# Minibinder mutations against bacterial dihydrofolate reductase

The starting design is a helical minibinder of 69 residues, set against a bacterial dihydrofolate reductase. All structures and effects on binding are computed, not measured.

Target: MNPTISIIAAISKNRVIGNNNKLLWHIREDFARFKKITSGHPVIMGRKTFESIGKPLSNRTNIIITHDVNYKTEGCLVVHSLKEAIEIAKGKEIFIIGGGQIYKQAIALADKLYLTVIKKDFTGDTYFPDYSRFKKVIYQKDGKSGDLEYTFLELTT

Starting design: MTLEEFERLSVEEKARELERILERAEERLGVPINKERGREIIEFYAEWAREGFITTREMAAGVIMWIEL

The binder's third helix lies along the target loop carrying Leu23 and His26, and its Arg37 hydrogen-bonds to target Ser52. The loop before that helix follows the target from Gly54 to Pro56. The fourth helix and terminal Leu69 reach target Arg28, Phe31, Lys35, Leu57 and Arg60. Each variant is compared with its parent, the best design up to that point.

## Phenylalanine 44 to leucine, alanine 61 to glutamate

Phe44, in the binder's third helix, rests on target Lys22 and Leu23, while Ala61 in the fourth has no lasting contact. With both mutations, binding is predicted to improve over the parent, and both are carried forward.

Leu44 touches only target Leu23. Glu61 gains a salt bridge to target Arg28 and a hydrogen bond to His26, although binder Tyr45 loses its own bond to that histidine. The new charge pair is a plausible cause, but neither mutation is tested alone.

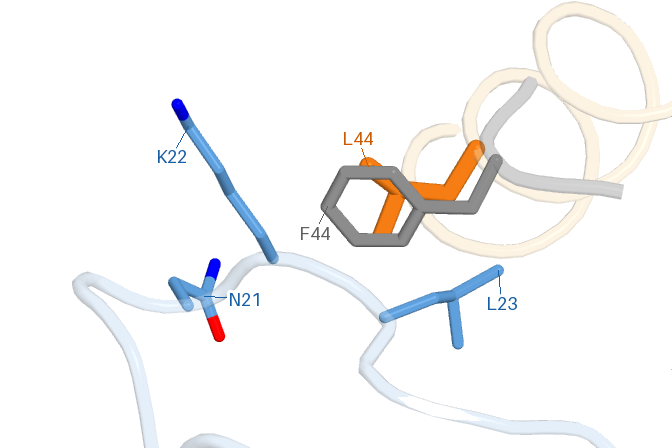
Phenylalanine 44 to leucine beside target Asn21, Lys22 and Leu23, with the old side chain gray, the new one orange and the target blue. Dashes in these pictures mark polar contacts in a single prediction; the text goes by what most predictions agree on, which may be fewer bonds.

## Phenylalanine 53 to leucine, leucine 69 to valine

The binder's loop residue Phe53 makes no steady contact. Its Leu69 sits against target Phe34 and Leu57, with a backbone hydrogen bond to Arg60. For this variant, the predicted strength of binding shrinks, so the parent stays.

Val69 keeps the bond and touches target Phe31 and Phe34, but not Leu57. Leu53 remains off the interface, and binder Leu44 leaves target Leu23. These shifts do not show which mutation is responsible.

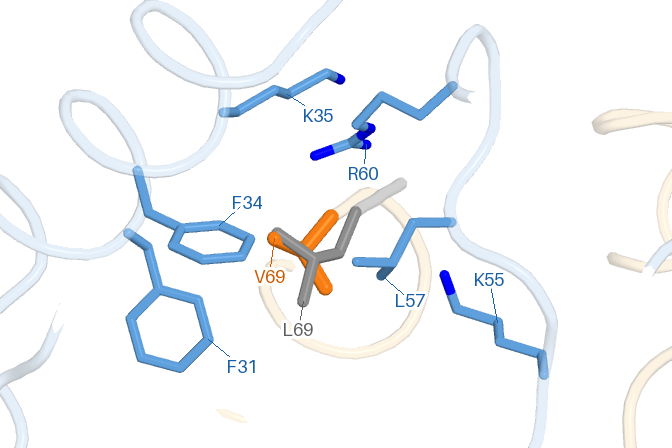
Leucine 69 to valine among target Phe31, Phe34, Leu57 and Arg60.

## Glutamate 58 to glutamine, glutamate 61 to alanine

In the binder's fourth helix, Glu58 leans on target His26, and Glu61 bonds to His26 and Arg28. Set against the parent, the variant is predicted to bind far more weakly.

The model finds no reliable placement for it. Removing both negative charges near target Arg28 may be the cause, though the starting design docks with Ala61, so that mutation is unlikely to explain everything.

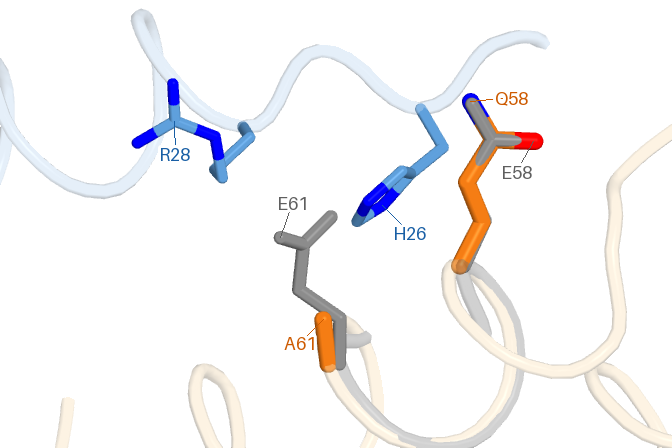
Glutamate 58 to glutamine and glutamate 61 to alanine, with target His26 and Arg28.

## Proline 32 to asparagine, glutamate 68 to arginine

The binder's loop residue Pro32 nestles against target Pro56 and Glu74. Near the chain's end, its Glu68 makes a backbone hydrogen bond to target Lys35. For this pair, predicted binding to the target is much lower.

How the variant would sit is uncertain. Losing proline may loosen the loop, and arginine brings a positive charge near target Lys35, so either could contribute.

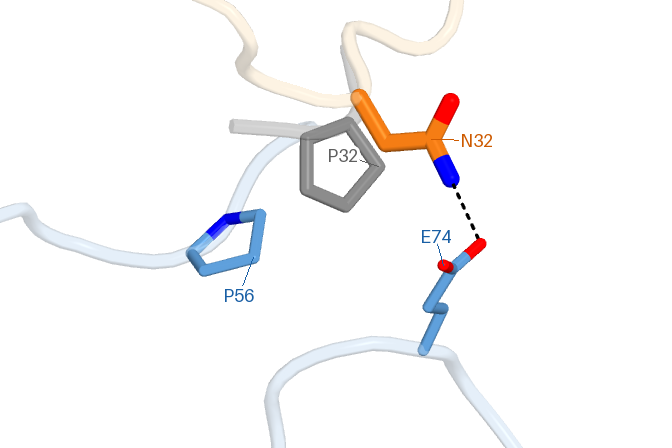
Proline 32 to asparagine beside target Pro56 and Glu74.

## Tyrosine 45 to lysine, tryptophan 66 to tyrosine

Tyr45, in the binder's third helix, contacts target Leu23. Trp66, in the fourth, lies against target Lys55 and hydrogen-bonds to the backbone of Ile53. With these mutations, predicted binding deteriorates sharply versus the parent.

No dependable complex emerges. Lysine offers no ring for the target leucine to rest on, and tyrosine cannot put a hydrogen-bond donor where tryptophan does. Either loss might matter.

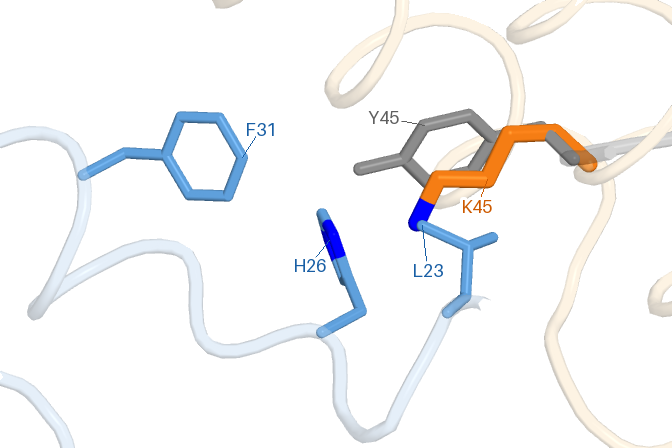
Tyrosine 45 to lysine, laid onto the parent's pose, with target Leu23, His26 and Phe31.

## Isoleucine 54 to arginine, glutamate 61 to proline

The binder's Ile54 is a loop residue without a steady contact, whereas its Glu61 pairs with target Arg28 and His26. For this variant, the expected strength of binding shrinks drastically.

Its position on the target is unresolved. Proline removes the salt bridge and probably distorts the fourth helix, while the arginine's share of the effect is unknown.

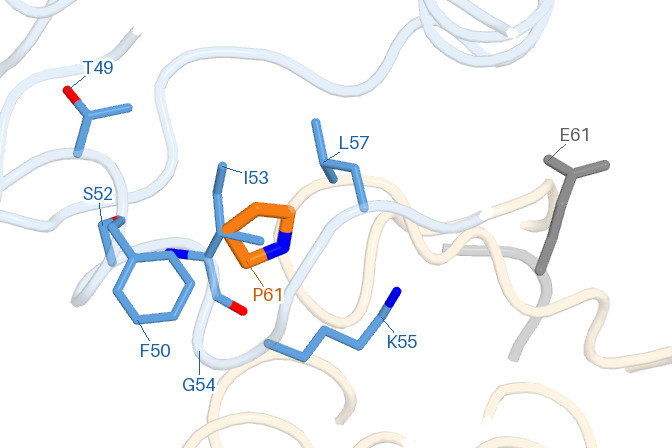
Glutamate 61 to proline, laid onto the parent's pose, with target residues including Phe50, Ile53 and Leu57.

## Leucine 69 to alanine

The binder's terminal Leu69 touches target Phe34 and Leu57, and its backbone bonds to Arg60. Compared with the parent, the alanine variant is predicted to bind far more weakly.

It has no convincing docked position. This mutation stands alone, and the likely reason is that a methyl group is too small to anchor the chain's end in this hydrophobic patch.

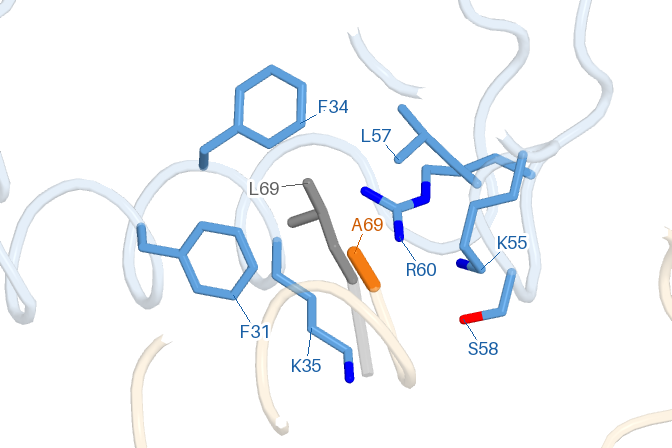
Leucine 69 to alanine among target Phe31, Phe34, Leu57 and Arg60.

## Tryptophan 48 to glutamine, methionine 65 to aspartate

Trp48, in the binder's third helix, covers target Leu23, Leu24 and Trp25. Met65, in the fourth, lies against target Arg28 and Phe31. For these mutations, predicted binding to the target is higher, and the variant becomes the parent.

Gln48 touches only target Leu23. Asp65 stays against target Phe31, adding a salt bridge to Arg28 and a hydrogen bond to His26. Binder Tyr45 regains its bond to His26 as binder Glu61 loses its own, and binder Val31 reaches target Pro56 and Ser58. The polar network may outweigh the lost aromatic surface, though the two mutations cannot be separated.

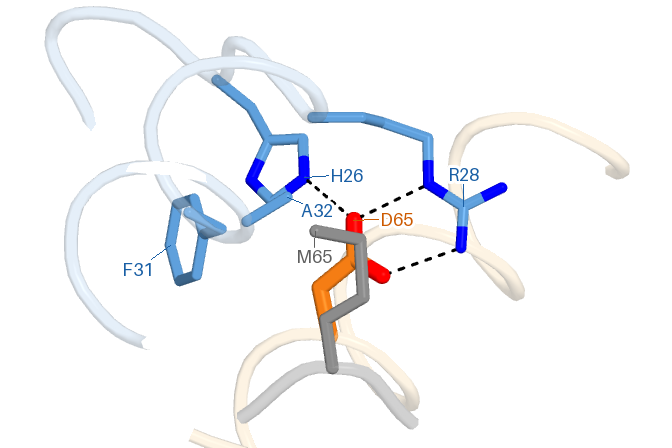
Methionine 65 to aspartate beside target His26, Arg28 and Phe31.

## Aspartate 65 to glutamate, glutamate 68 to aspartate

Binder Asp65 bonds to target His26 and Arg28, and binder Glu68 makes its backbone bond to target Lys35. With the two acids exchanged, binding is predicted to deteriorate greatly versus the parent.

Asp68 keeps the backbone bond and Glu65 the salt bridge. However, both Glu65 and binder Tyr45 lack the hydrogen bond to target His26, and binder Val31 loses its contacts. Charge is unchanged, which suggests that side-chain length matters at one or both positions.

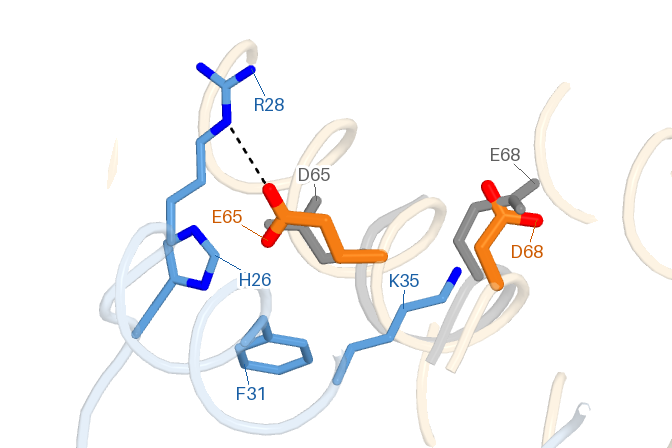
Aspartate 65 to glutamate and glutamate 68 to aspartate, with target His26, Arg28, Phe31 and Lys35.

## Leucine 69 to valine

In this parent, binder Leu69 touches target Phe31, Phe34 and Leu57. For the valine variant, the predicted strength of binding persists, and leucine is retained.

Val69 gives up target Leu57 but keeps both phenylalanines and the backbone bond to Arg60. Binder Trp66 adds a backbone bond to target Lys55. Valine seems large enough where alanine is not, hinting that the earlier loss with valine involves phenylalanine 53 to leucine, or the different parent.

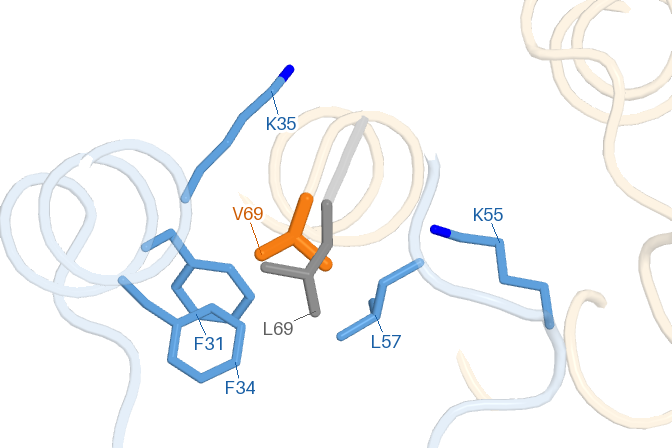
Leucine 69 to valine beside target Phe31, Phe34 and Leu57.

## Tyrosine 45 to asparagine

Binder Tyr45 lies against target Leu23 and His26 and hydrogen-bonds to the histidine. Next to the parent, this variant is expected to bind more weakly.

Asn45 only grazes target Leu23. Asparagine can form hydrogen bonds, but it is probably too short to reach His26 and too small to replace the ring's packing.

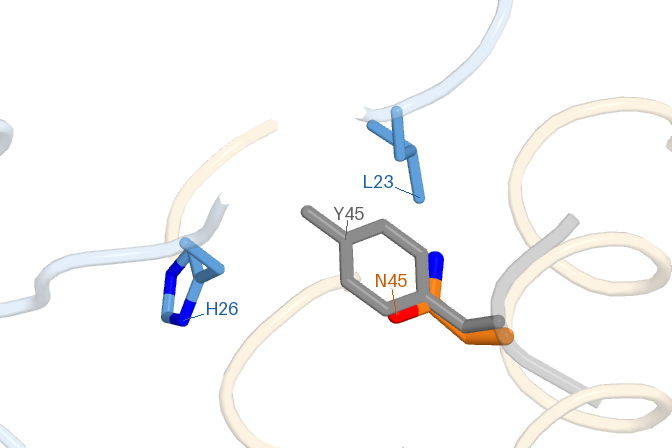
Tyrosine 45 to asparagine beside target Leu23 and His26.

## Leucine 29 to valine

Leu29, in the binder's second helix, has no persistent contact with the target. For leucine 29 to valine, predicted binding is higher, and the mutation joins the parent.

Val29 makes a backbone hydrogen bond to target Ser58, and binder Trp66 gains one to target Lys55. Since these are backbone bonds, the smaller, branched side chain probably acts indirectly, by changing how the binder settles against this loop.

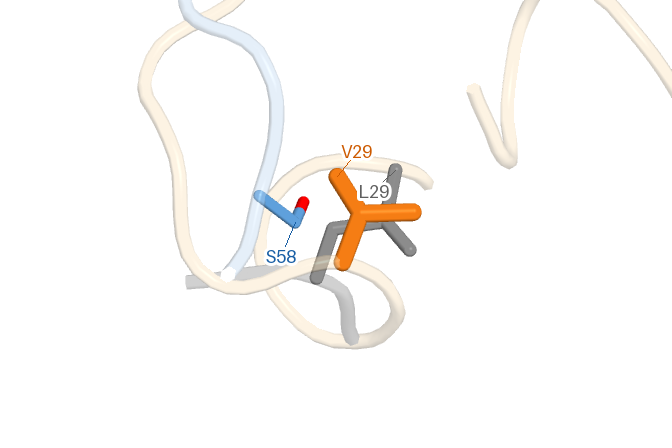
Leucine 29 to valine near target Ser58.

## Aspartate 65 to asparagine, leucine 69 to tryptophan

Binder Asp65 links target His26 and Arg28, while binder Leu69 fills the patch at target Phe31, Phe34 and Leu57. With both replaced, modelled binding deteriorates versus the parent.

Trp69 extends to target Ile53 and adds a backbone bond with Ser58. Asn65 keeps only target Phe31, and binder Tyr45 loses its bond to His26. The missing charge may cost more than the larger ring supplies, although tryptophan could itself be unfavorable.

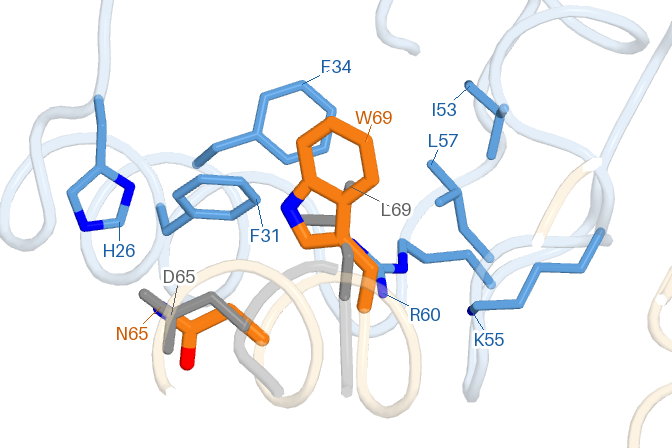
Aspartate 65 to asparagine and leucine 69 to tryptophan, with target His26, Phe31, Phe34, Ile53 and Leu57.

## Leucine 69 to valine, with Val29 present

Binder Leu69 still contacts target Phe31, Phe34 and Leu57. For the valine variant, the computed strength of binding is about the same, and the parent stays.

Val69 again holds both target phenylalanines and the backbone bond to Arg60. The contact with Leu57 appears dispensable.

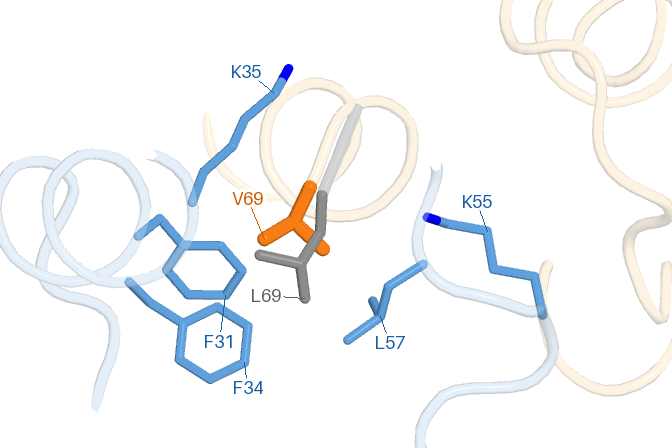
Leucine 69 to valine with target Phe31, Phe34, Lys35 and Leu57.

## Valine 29 to asparagine, aspartate 65 to tyrosine

Binder Val29 has its backbone bond to target Ser58, and binder Asp65 engages target His26, Arg28 and Phe31. Against the parent, the variant is predicted to bind much more weakly.

Asn29 makes no steady contact. Tyr65 lies on target Phe31 and bonds to its backbone, but the salt bridge is gone and binder Tyr45 leaves target His26. Disruption at either site could account for the drop.

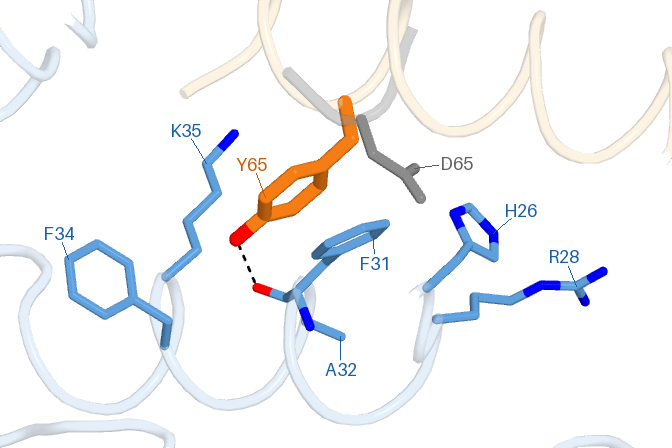
Aspartate 65 to tyrosine among target His26, Arg28, Phe31 and Lys35.

## Asparagine 34 to leucine, tyrosine 45 to leucine

The binder's loop residue Asn34 pairs backbone to backbone with target Gly54, and its Tyr45 spans target Leu23 and His26. For the double leucine variant, expected binding to the target is far lower.

Leu34 preserves the pairing. Leu45 touches target Leu23 but not His26, and binder Trp66 loses hold of target Lys55. The missing tyrosine ring and hydroxyl probably contribute, though an effect from position 34 remains possible.

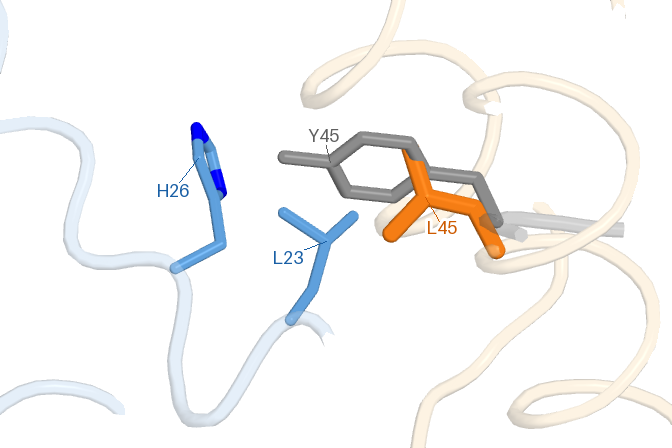
Tyrosine 45 to leucine beside target Leu23 and His26.

## Proline 32 to lysine, asparagine 34 to lysine

Binder Pro32 rests against target Pro56 and Glu74, and binder Asn34 pairs with target Gly54. With two lysines in this loop, binding is predicted to deteriorate versus the parent.

Lys34 keeps the backbone pairing. Lys32 merely brushes its target neighbors and forms no salt bridge with Glu74. Proline's compact, rigid ring may suit this spot better, though it is never replaced alone.

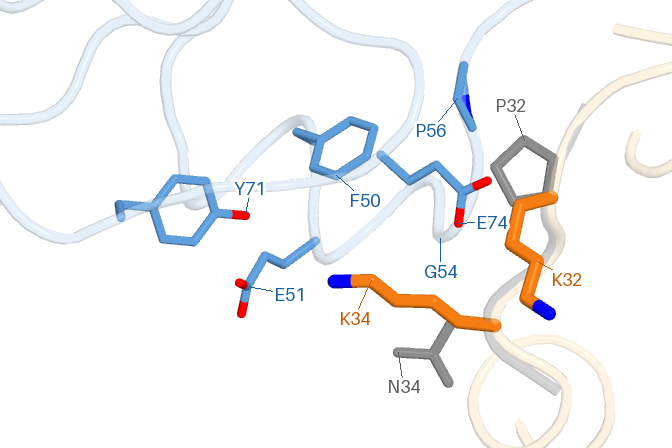
Proline 32 to lysine and asparagine 34 to lysine, with target Gly54, Pro56 and Glu74.

## The resulting design

The best design is the leucine 29 to valine variant, which also carries Leu44, Gln48, Glu61 and Asp65. It is predicted to bind far better than the starting design, with a confidently modelled interface.

Final design: MTLEEFERLSVEEKARELERILERAEERVGVPINKERGREIIELYAEQAREGFITTREMAEGVIDWIEL

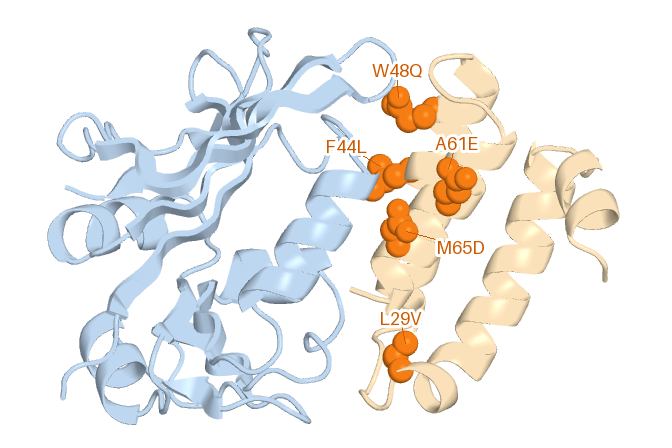
The whole final complex, with the target pale blue, the binder pale orange and the side chains that differ from the start as orange spheres.

## What the target wants from a binder

The predictions favor acidic side chains facing target Arg28: glutamate at binder position 61 and aspartate at 65, which also reaches target His26. They favor tyrosine at 45, whose ring and hydroxyl serve target Leu23 and His26 together. At 69 they favor a medium hydrophobic residue, leucine or valine, against target Phe31 and Phe34.

Along the target stretch from Ser52 to Arg60, many hydrogen bonds involve backbone, so the binder's shape probably matters. Valine at 29 is favored. Binder Pro32, Asn34 and Trp66 look worth keeping, though they are replaced only in paired mutations, and binder Arg37 is never varied. The large aromatic residues at 44 and 48 appear unnecessary.

The clearest things to avoid are alanine at 69 and asparagine at 45, each predicted to weaken binding on its own. Paired mutations also argue against proline at 61, stripping negative charge from the fourth helix, and replacing Asp65, even with glutamate.